# Side-chain changes in a minibinder for an E. coli adhesin regulator

The surface covered by the binder lay mainly along two helical stretches of an Escherichia coli protein from the adhesin biosynthesis transcription regulatory family. Both stretches offered aromatic and aliphatic side chains, with polar groups at their edges. The binder, an 85-residue miniprotein, met them with its first and third helices.

Target sequence, possibly one domain of the full protein: MVYNEIKTLPWDYYDRAGSMSHEHFMFLISLSAINSKKVIHALEGYFVHGLSRKEICMQYDISQGYLSISLRKIKKVNHAISNLVHFYIKASCKDVDNLT

Starting binder sequence: SNEEVKEAIKELFAEFMPVMEEFVRELYKKKASKKEAEKFMKKAFKKLEKIAKKYEKKIKKKIMKNIVKAFKKILKKMLKKYLNQ

All structures and binding effects described here were computed, and experiments might show something different. Each candidate was made from the best design so far and compared with it, and every change was made in the binder.

## 1. K10→I

K10, in the binder's first helix, rested against the target's I89. Replacing it with isoleucine was predicted to destabilize the complex severely, and the change was dropped.

No reliable binding arrangement emerged, so there were no new contacts to inspect. Lysine can lay its flexible carbon chain against a hydrophobic neighbor while keeping its charge in water. A shorter, branched isoleucine may have been unable to fill that role.

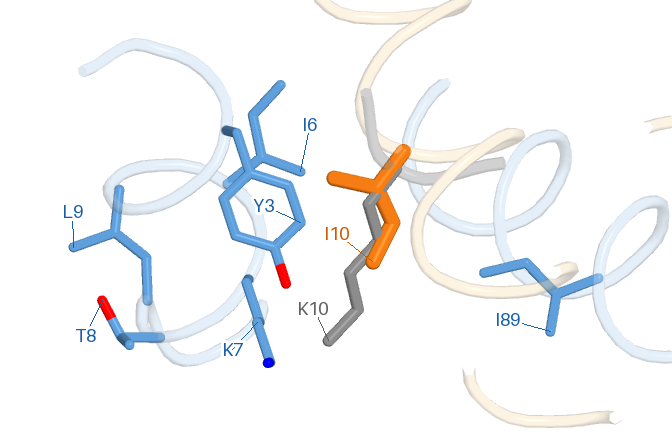
K10→I near target residues L9 and I89, with the old side chain in gray, the new one in orange and the target's residues in blue. In every panel, a dashed line is a polar contact in that particular model; only those that persist from model to model count as bonds in the text.

## 2. I67→Y

In the third helix, binder residue I67 lay against the ring of the target's Y88. With tyrosine in its place, predicted affinity fell sharply, and isoleucine was kept.

This candidate could not be placed on the target with confidence either. A plausible explanation is that the space beside Y88 suited a compact aliphatic group and could not take another large ring.

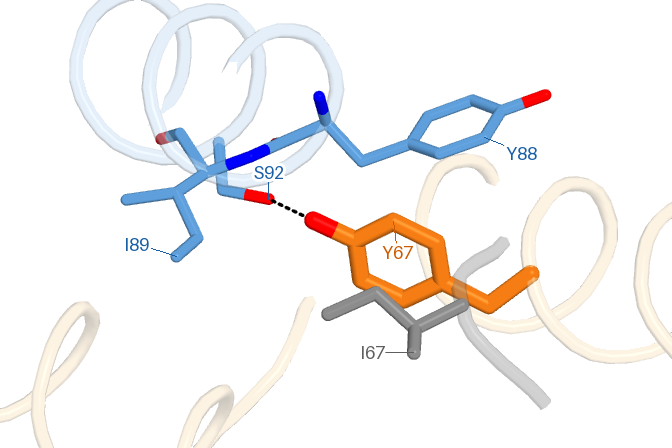
Binder change I67→Y beside the target's Y88, I89 and S92.

## 3. N2→K

N2, at the start of the first helix, touched the target's C93. Lysine here was predicted to stabilize the complex, and the candidate became the best design so far.

K2 kept the contact with C93, reached the target's V96 and formed a salt bridge with its D97. The gain probably came from combining a longer nonpolar stem with a positive tip that could meet an acidic partner.

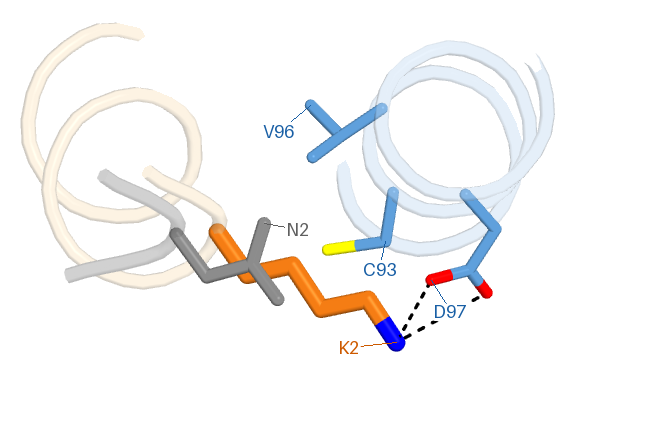
N2→K with C93, V96 and D97 of the target.

## 4. K2→Y + V24→I

This candidate altered both ends of the first helix. K2 had engaged the target's C93, V96 and D97, while V24 had sat against its M26 and F27. Predicted affinity dropped steeply, and neither change was carried forward.

The prediction gave no dependable bound structure. Tyrosine could not supply the charge for the D97 salt bridge, and isoleucine added bulk at position 24. Either or both could have been responsible.

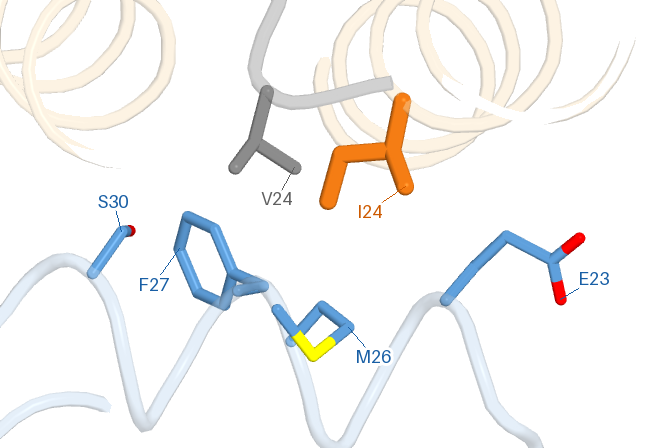
V24→I, one of the paired changes, near the target's E23, M26, F27 and S30.

## 5. Y28→K

Binder residue Y28, in the first helix, had touched the target's M26 in the starting design but had no consistent target contact in the best design so far. Exchanging it for lysine was predicted to destabilize the complex greatly, so tyrosine stayed.

The binder no longer had a well-defined position on the target, and the contacts did not explain why. The ring may have supported the binder's own fold, or lysine may have been poorly suited to the nearby nonpolar surface.

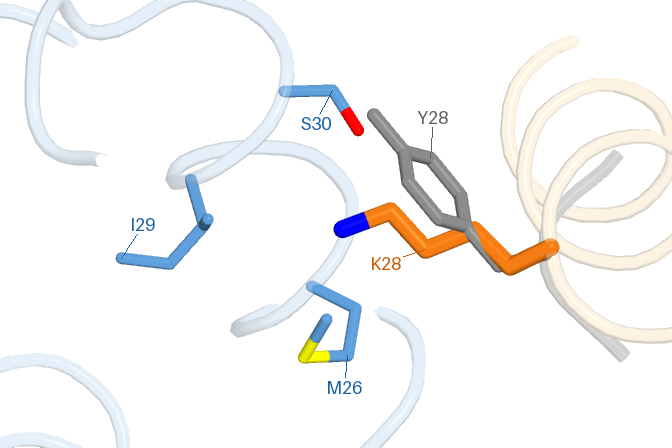
Y28→K alongside target residues M26, I29 and S30.

## 6. N66→G

N66, in the third helix, only grazed the target's Y88 at this stage. Predicted affinity rose when it became glycine, and the change was adopted.

G66 made a backbone hydrogen bond to Y88, an interaction also seen with asparagine in the starting design, and the binder's F71 came against the target's L84. Glycine usually costs a helix some stability, but removing the side chain may have let this helix settle closer to Y88.

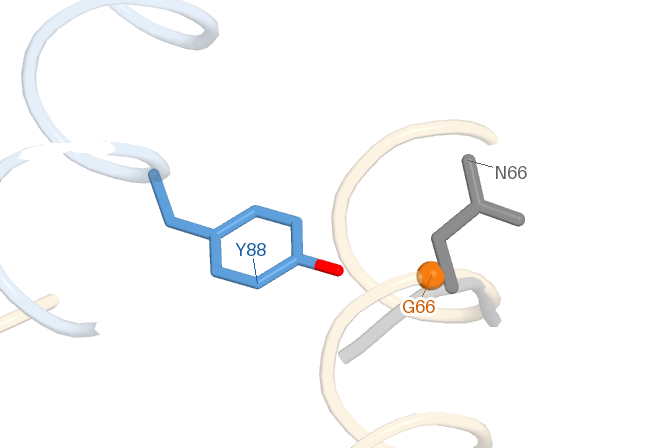
N66→G next to the target's Y88.

## 7. A70→D

One helical turn further along, the binder's A70 made only faint contact with the target's Y88. An aspartate at this position was predicted to stabilize the complex and was carried forward.

D70 lay against the target's L84 and Y88 and hydrogen-bonded to Y88. The binder's F71 lost its contact with L84, while in the first helix K10, F13 and M17 gained contacts with the target's L9, W11 and H24, respectively. A carboxylate is a good partner for a tyrosine hydroxyl, so the new bond probably helped, although the wider adjustment may also have contributed.

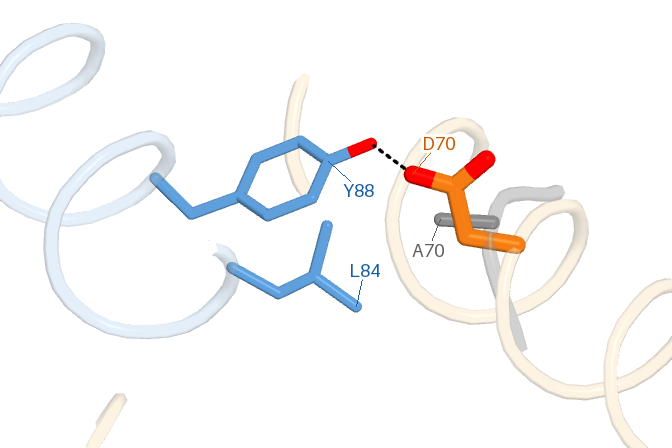
Binder change A70→D with target residues L84 and Y88.

## 8. E11→D + M78→I

E11, in the binder's first helix, had no lasting contact with the target. M78, in the third, covered the target's F27, S30 and L31. Together the changes raised predicted affinity, making this the best design so far.

D11 also stayed clear of the target, and I78 kept the same partners as methionine. Nearby, the binder's V24 gained a contact with the target's S30, and I74 gained one with F27. A shorter, less flexible residue at 78 may have let its neighbors close in, but neither change was tested alone, so the benefit belonged to the pair.

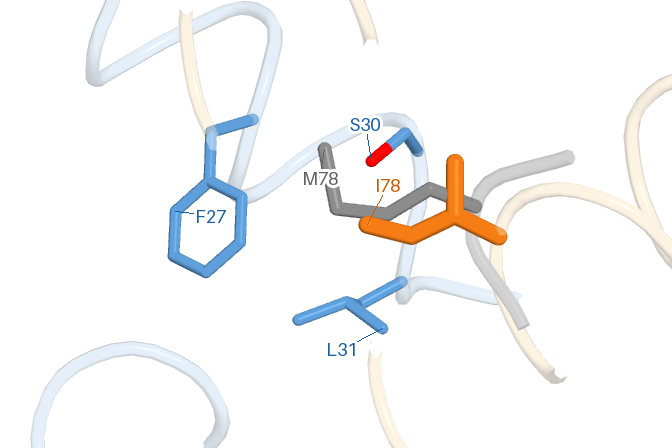
M78→I, one of the paired changes, against the target's F27, S30 and L31.

## 9. F71→V

Binder residue F71, in the third helix, now only brushed the target's L84. Shrinking it to valine left predicted affinity essentially unchanged, and phenylalanine was retained.

V71 had no regular contact with the target, while the binder's E21 picked up one with F27. The ring at 71 apparently contributed little to the interface in this design.

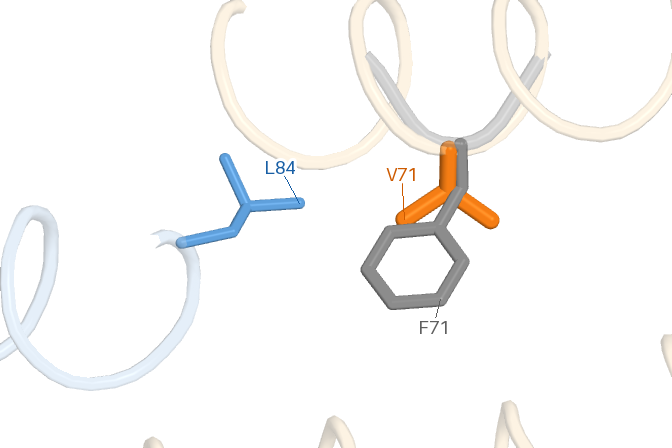
F71→V near L84 of the target.

## 10. V24→L

V24, in the first helix, nestled among the target's M26, F27 and S30. Leucine was predicted to destabilize the complex by a wide margin and was not kept.

L24 still met F27 and S30 but lost M26, and the binder's M17 separated from the target's H24. The site seemed to be closely fitted to valine, with even one extra carbon disturbing the fit. The earlier candidate containing V24→I agreed with this reading, though it had also changed K2.

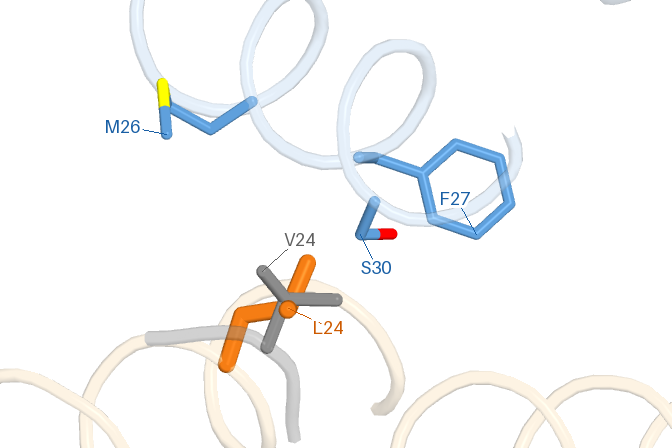
V24→L among target residues M26, F27 and S30.

## 11. E21→I

The binder's E21, in the first helix, lay along the target's E23 and H24 and hydrogen-bonded to H24. Predicted affinity fell with isoleucine, so glutamate remained.

I21 touched only E23. The binder's M17 also lost its contact with H24, and I74 lost its contact with the target's F27. Isoleucine has no polar group to offer a histidine, making the missing hydrogen bond a likely cause.

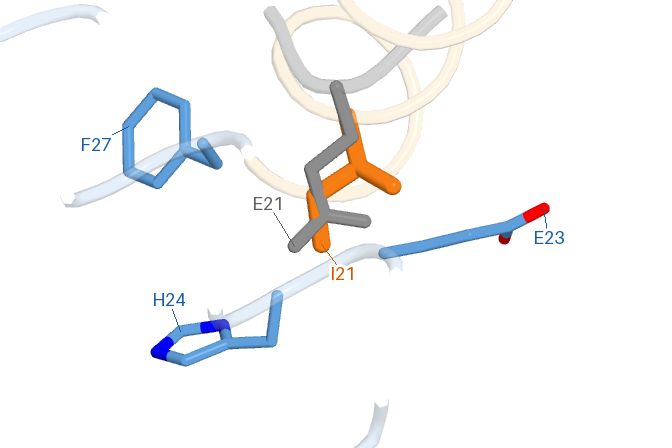
E21→I beside the target's E23, H24 and F27.

## 12. M17→I

M17, in the middle of the first helix, spanned the target's W11, H24 and F27. Isoleucine was predicted to leave the complex about as stable as before, and the change was not taken up.

I17 kept W11 and F27 and traded H24 for the target's I81. The binder's E21 gained a contact with F27 as I74 lost one. This hydrophobic region appeared able to accept either side chain through small rearrangements.

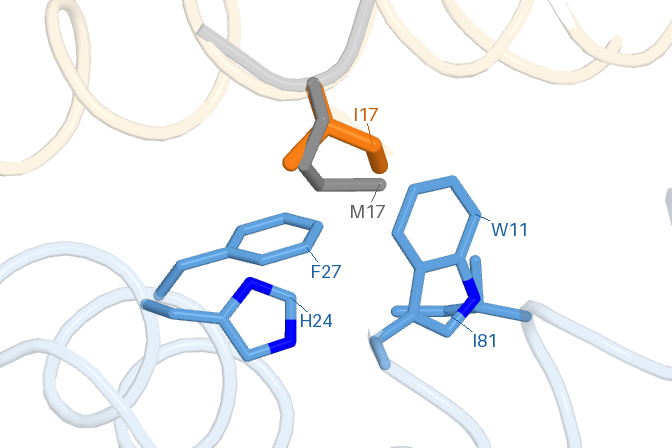
Binder change M17→I with the target's W11, H24, F27 and I81.

## 13. M20→V

Binder residue M20, also in the first helix, leaned on the target's F27. Shortening it to valine lowered predicted affinity, and methionine was kept.

V20 still reached F27, but the binder's V24 lost the target's S30 and I74 lost F27. New contacts from binder R25 to target E23 and from binder Y28 to target M26 did not make up the difference. Methionine's length may have been needed to fill the space around F27 and support the neighboring side chains.

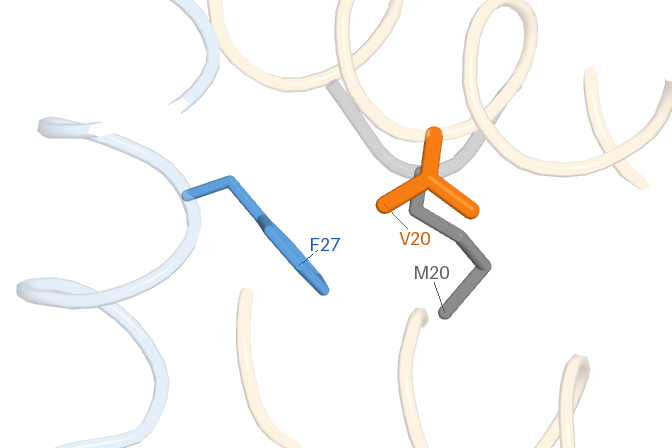
M20→V against the target's F27.

## 14. A14→R + E21→Q

In the first helix, A14 had slight contact with the target's W11, while E21 met the target's E23 and H24 and hydrogen-bonded to the latter. The pair of changes had no clear effect on predicted affinity, and neither was adopted.

R14 formed a hydrogen bond to the backbone of the target's T8 and lay against its L9. Q21 preserved the E23 contact and the H24 hydrogen bond. Taken with E21→I, this suggested that hydrogen bonding mattered more than charge at 21, although a gain from arginine could have masked a loss from glutamine.

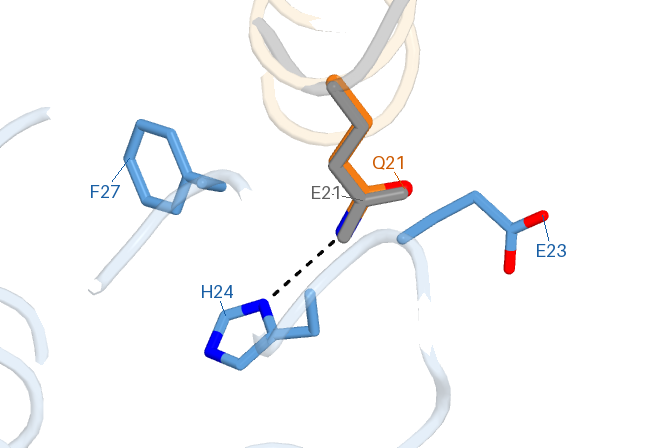
E21→Q, one of the paired changes, near target residues E23, H24 and F27.

## 15. A14→P + I74→A

The binder's A14 sat at the edge of the target's W11, and I74, in the third helix, contacted the target's F27 and L31. This combination was predicted to destabilize the complex and was set aside.

P14 met the target's P10 and W11, whereas A74 lost F27 and scarcely reached L31. The binder's K77 gained a hydrogen bond to the L31 backbone, and M17 lost its contact with the target's H24. Proline could have strained the first helix and alanine could have left a hydrophobic gap, but their effects could not be separated.

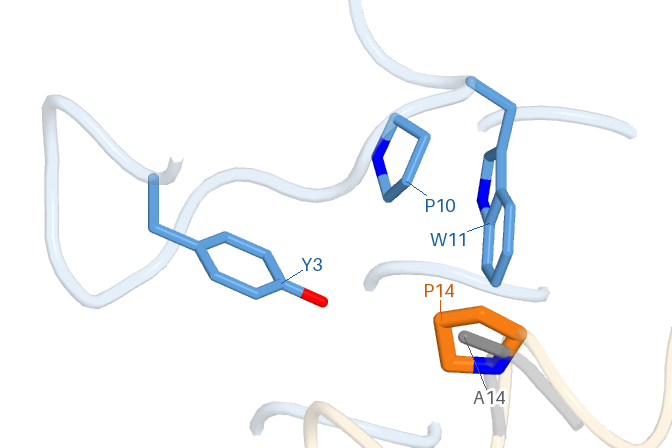
A14→P, one of the paired changes, with the target's Y3, P10 and W11.

## 16. F71→M

F71, in the binder's third helix, was in marginal contact with the target's L84. With methionine there, predicted affinity held roughly level, and the best design so far stood.

M71 was just as loosely associated with L84, and the binder's F13 lost its contact with that residue. Like the valine result, this suggested that position 71 tolerated nonpolar side chains of different shapes.

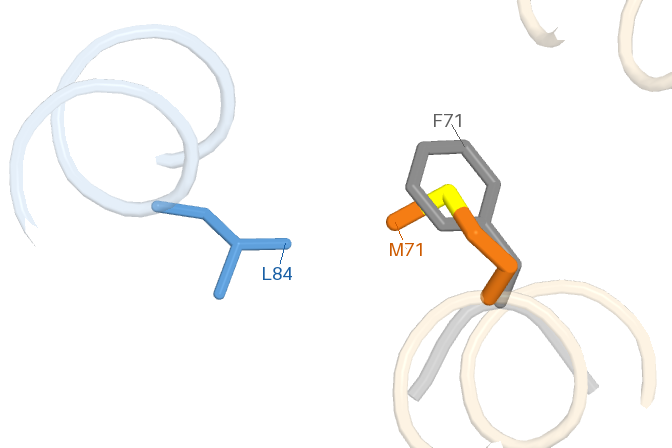
F71→M beside target residue L84.

## The resulting design

The best design overall came from candidate 8 and carried N2→K + E11→D + N66→G + A70→D + M78→I. Its predicted affinity was far higher than that of the starting binder, and its interface was modelled with confidence.

Final binder sequence: SKEEVKEAIKDLFAEFMPVMEEFVRELYKKKASKKEAEKFMKKAFKKLEKIAKKYEKKIKKKIMKGIVKDFKKILKKILKKYLNQ

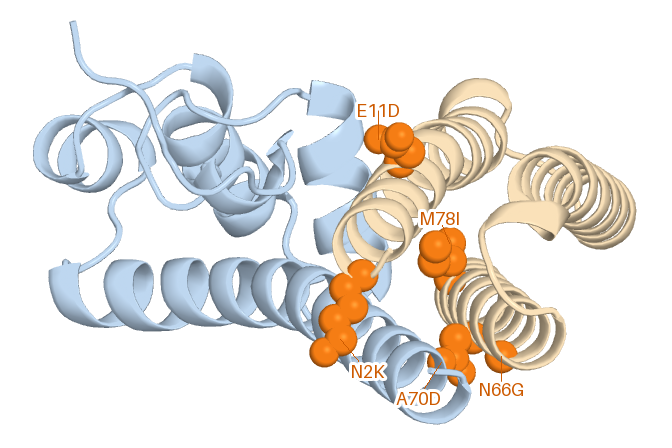
The whole final complex, with the target in pale blue, the binder in pale orange and the side chains that differ from the start as orange spheres.

## What the predictions favored on this target

Around the target's M26, F27, S30 and L31, the predictions favored closely fitted hydrophobic side chains: methionine at binder position 20, valine at 24, and isoleucine at 74 and 78, though those last positions were only changed as parts of pairs. Position 17 accepted methionine or isoleucine. Around the target's Y88, they favored glycine at 66, isoleucine at 67 and a hydrogen-bonding aspartate at 70. The binder's F13, never varied, bridged the target's W11, L84 and V85.

At the margins, the preferred residues were lysine at 2 for the target's D97, lysine at 10 beside I89, and a hydrogen-bonding side chain at 21 for H24. The binder's K81, also never varied, bonded to the target backbone at I29, S32 and I34.

The predictions argued against extra bulk at 24 or 67, shortening M20, and isoleucine at 10 or 21. They also disfavored lysine in place of Y28, despite that tyrosine's lack of consistent target contact, whereas the nonpolar substitutions at 71 made little difference.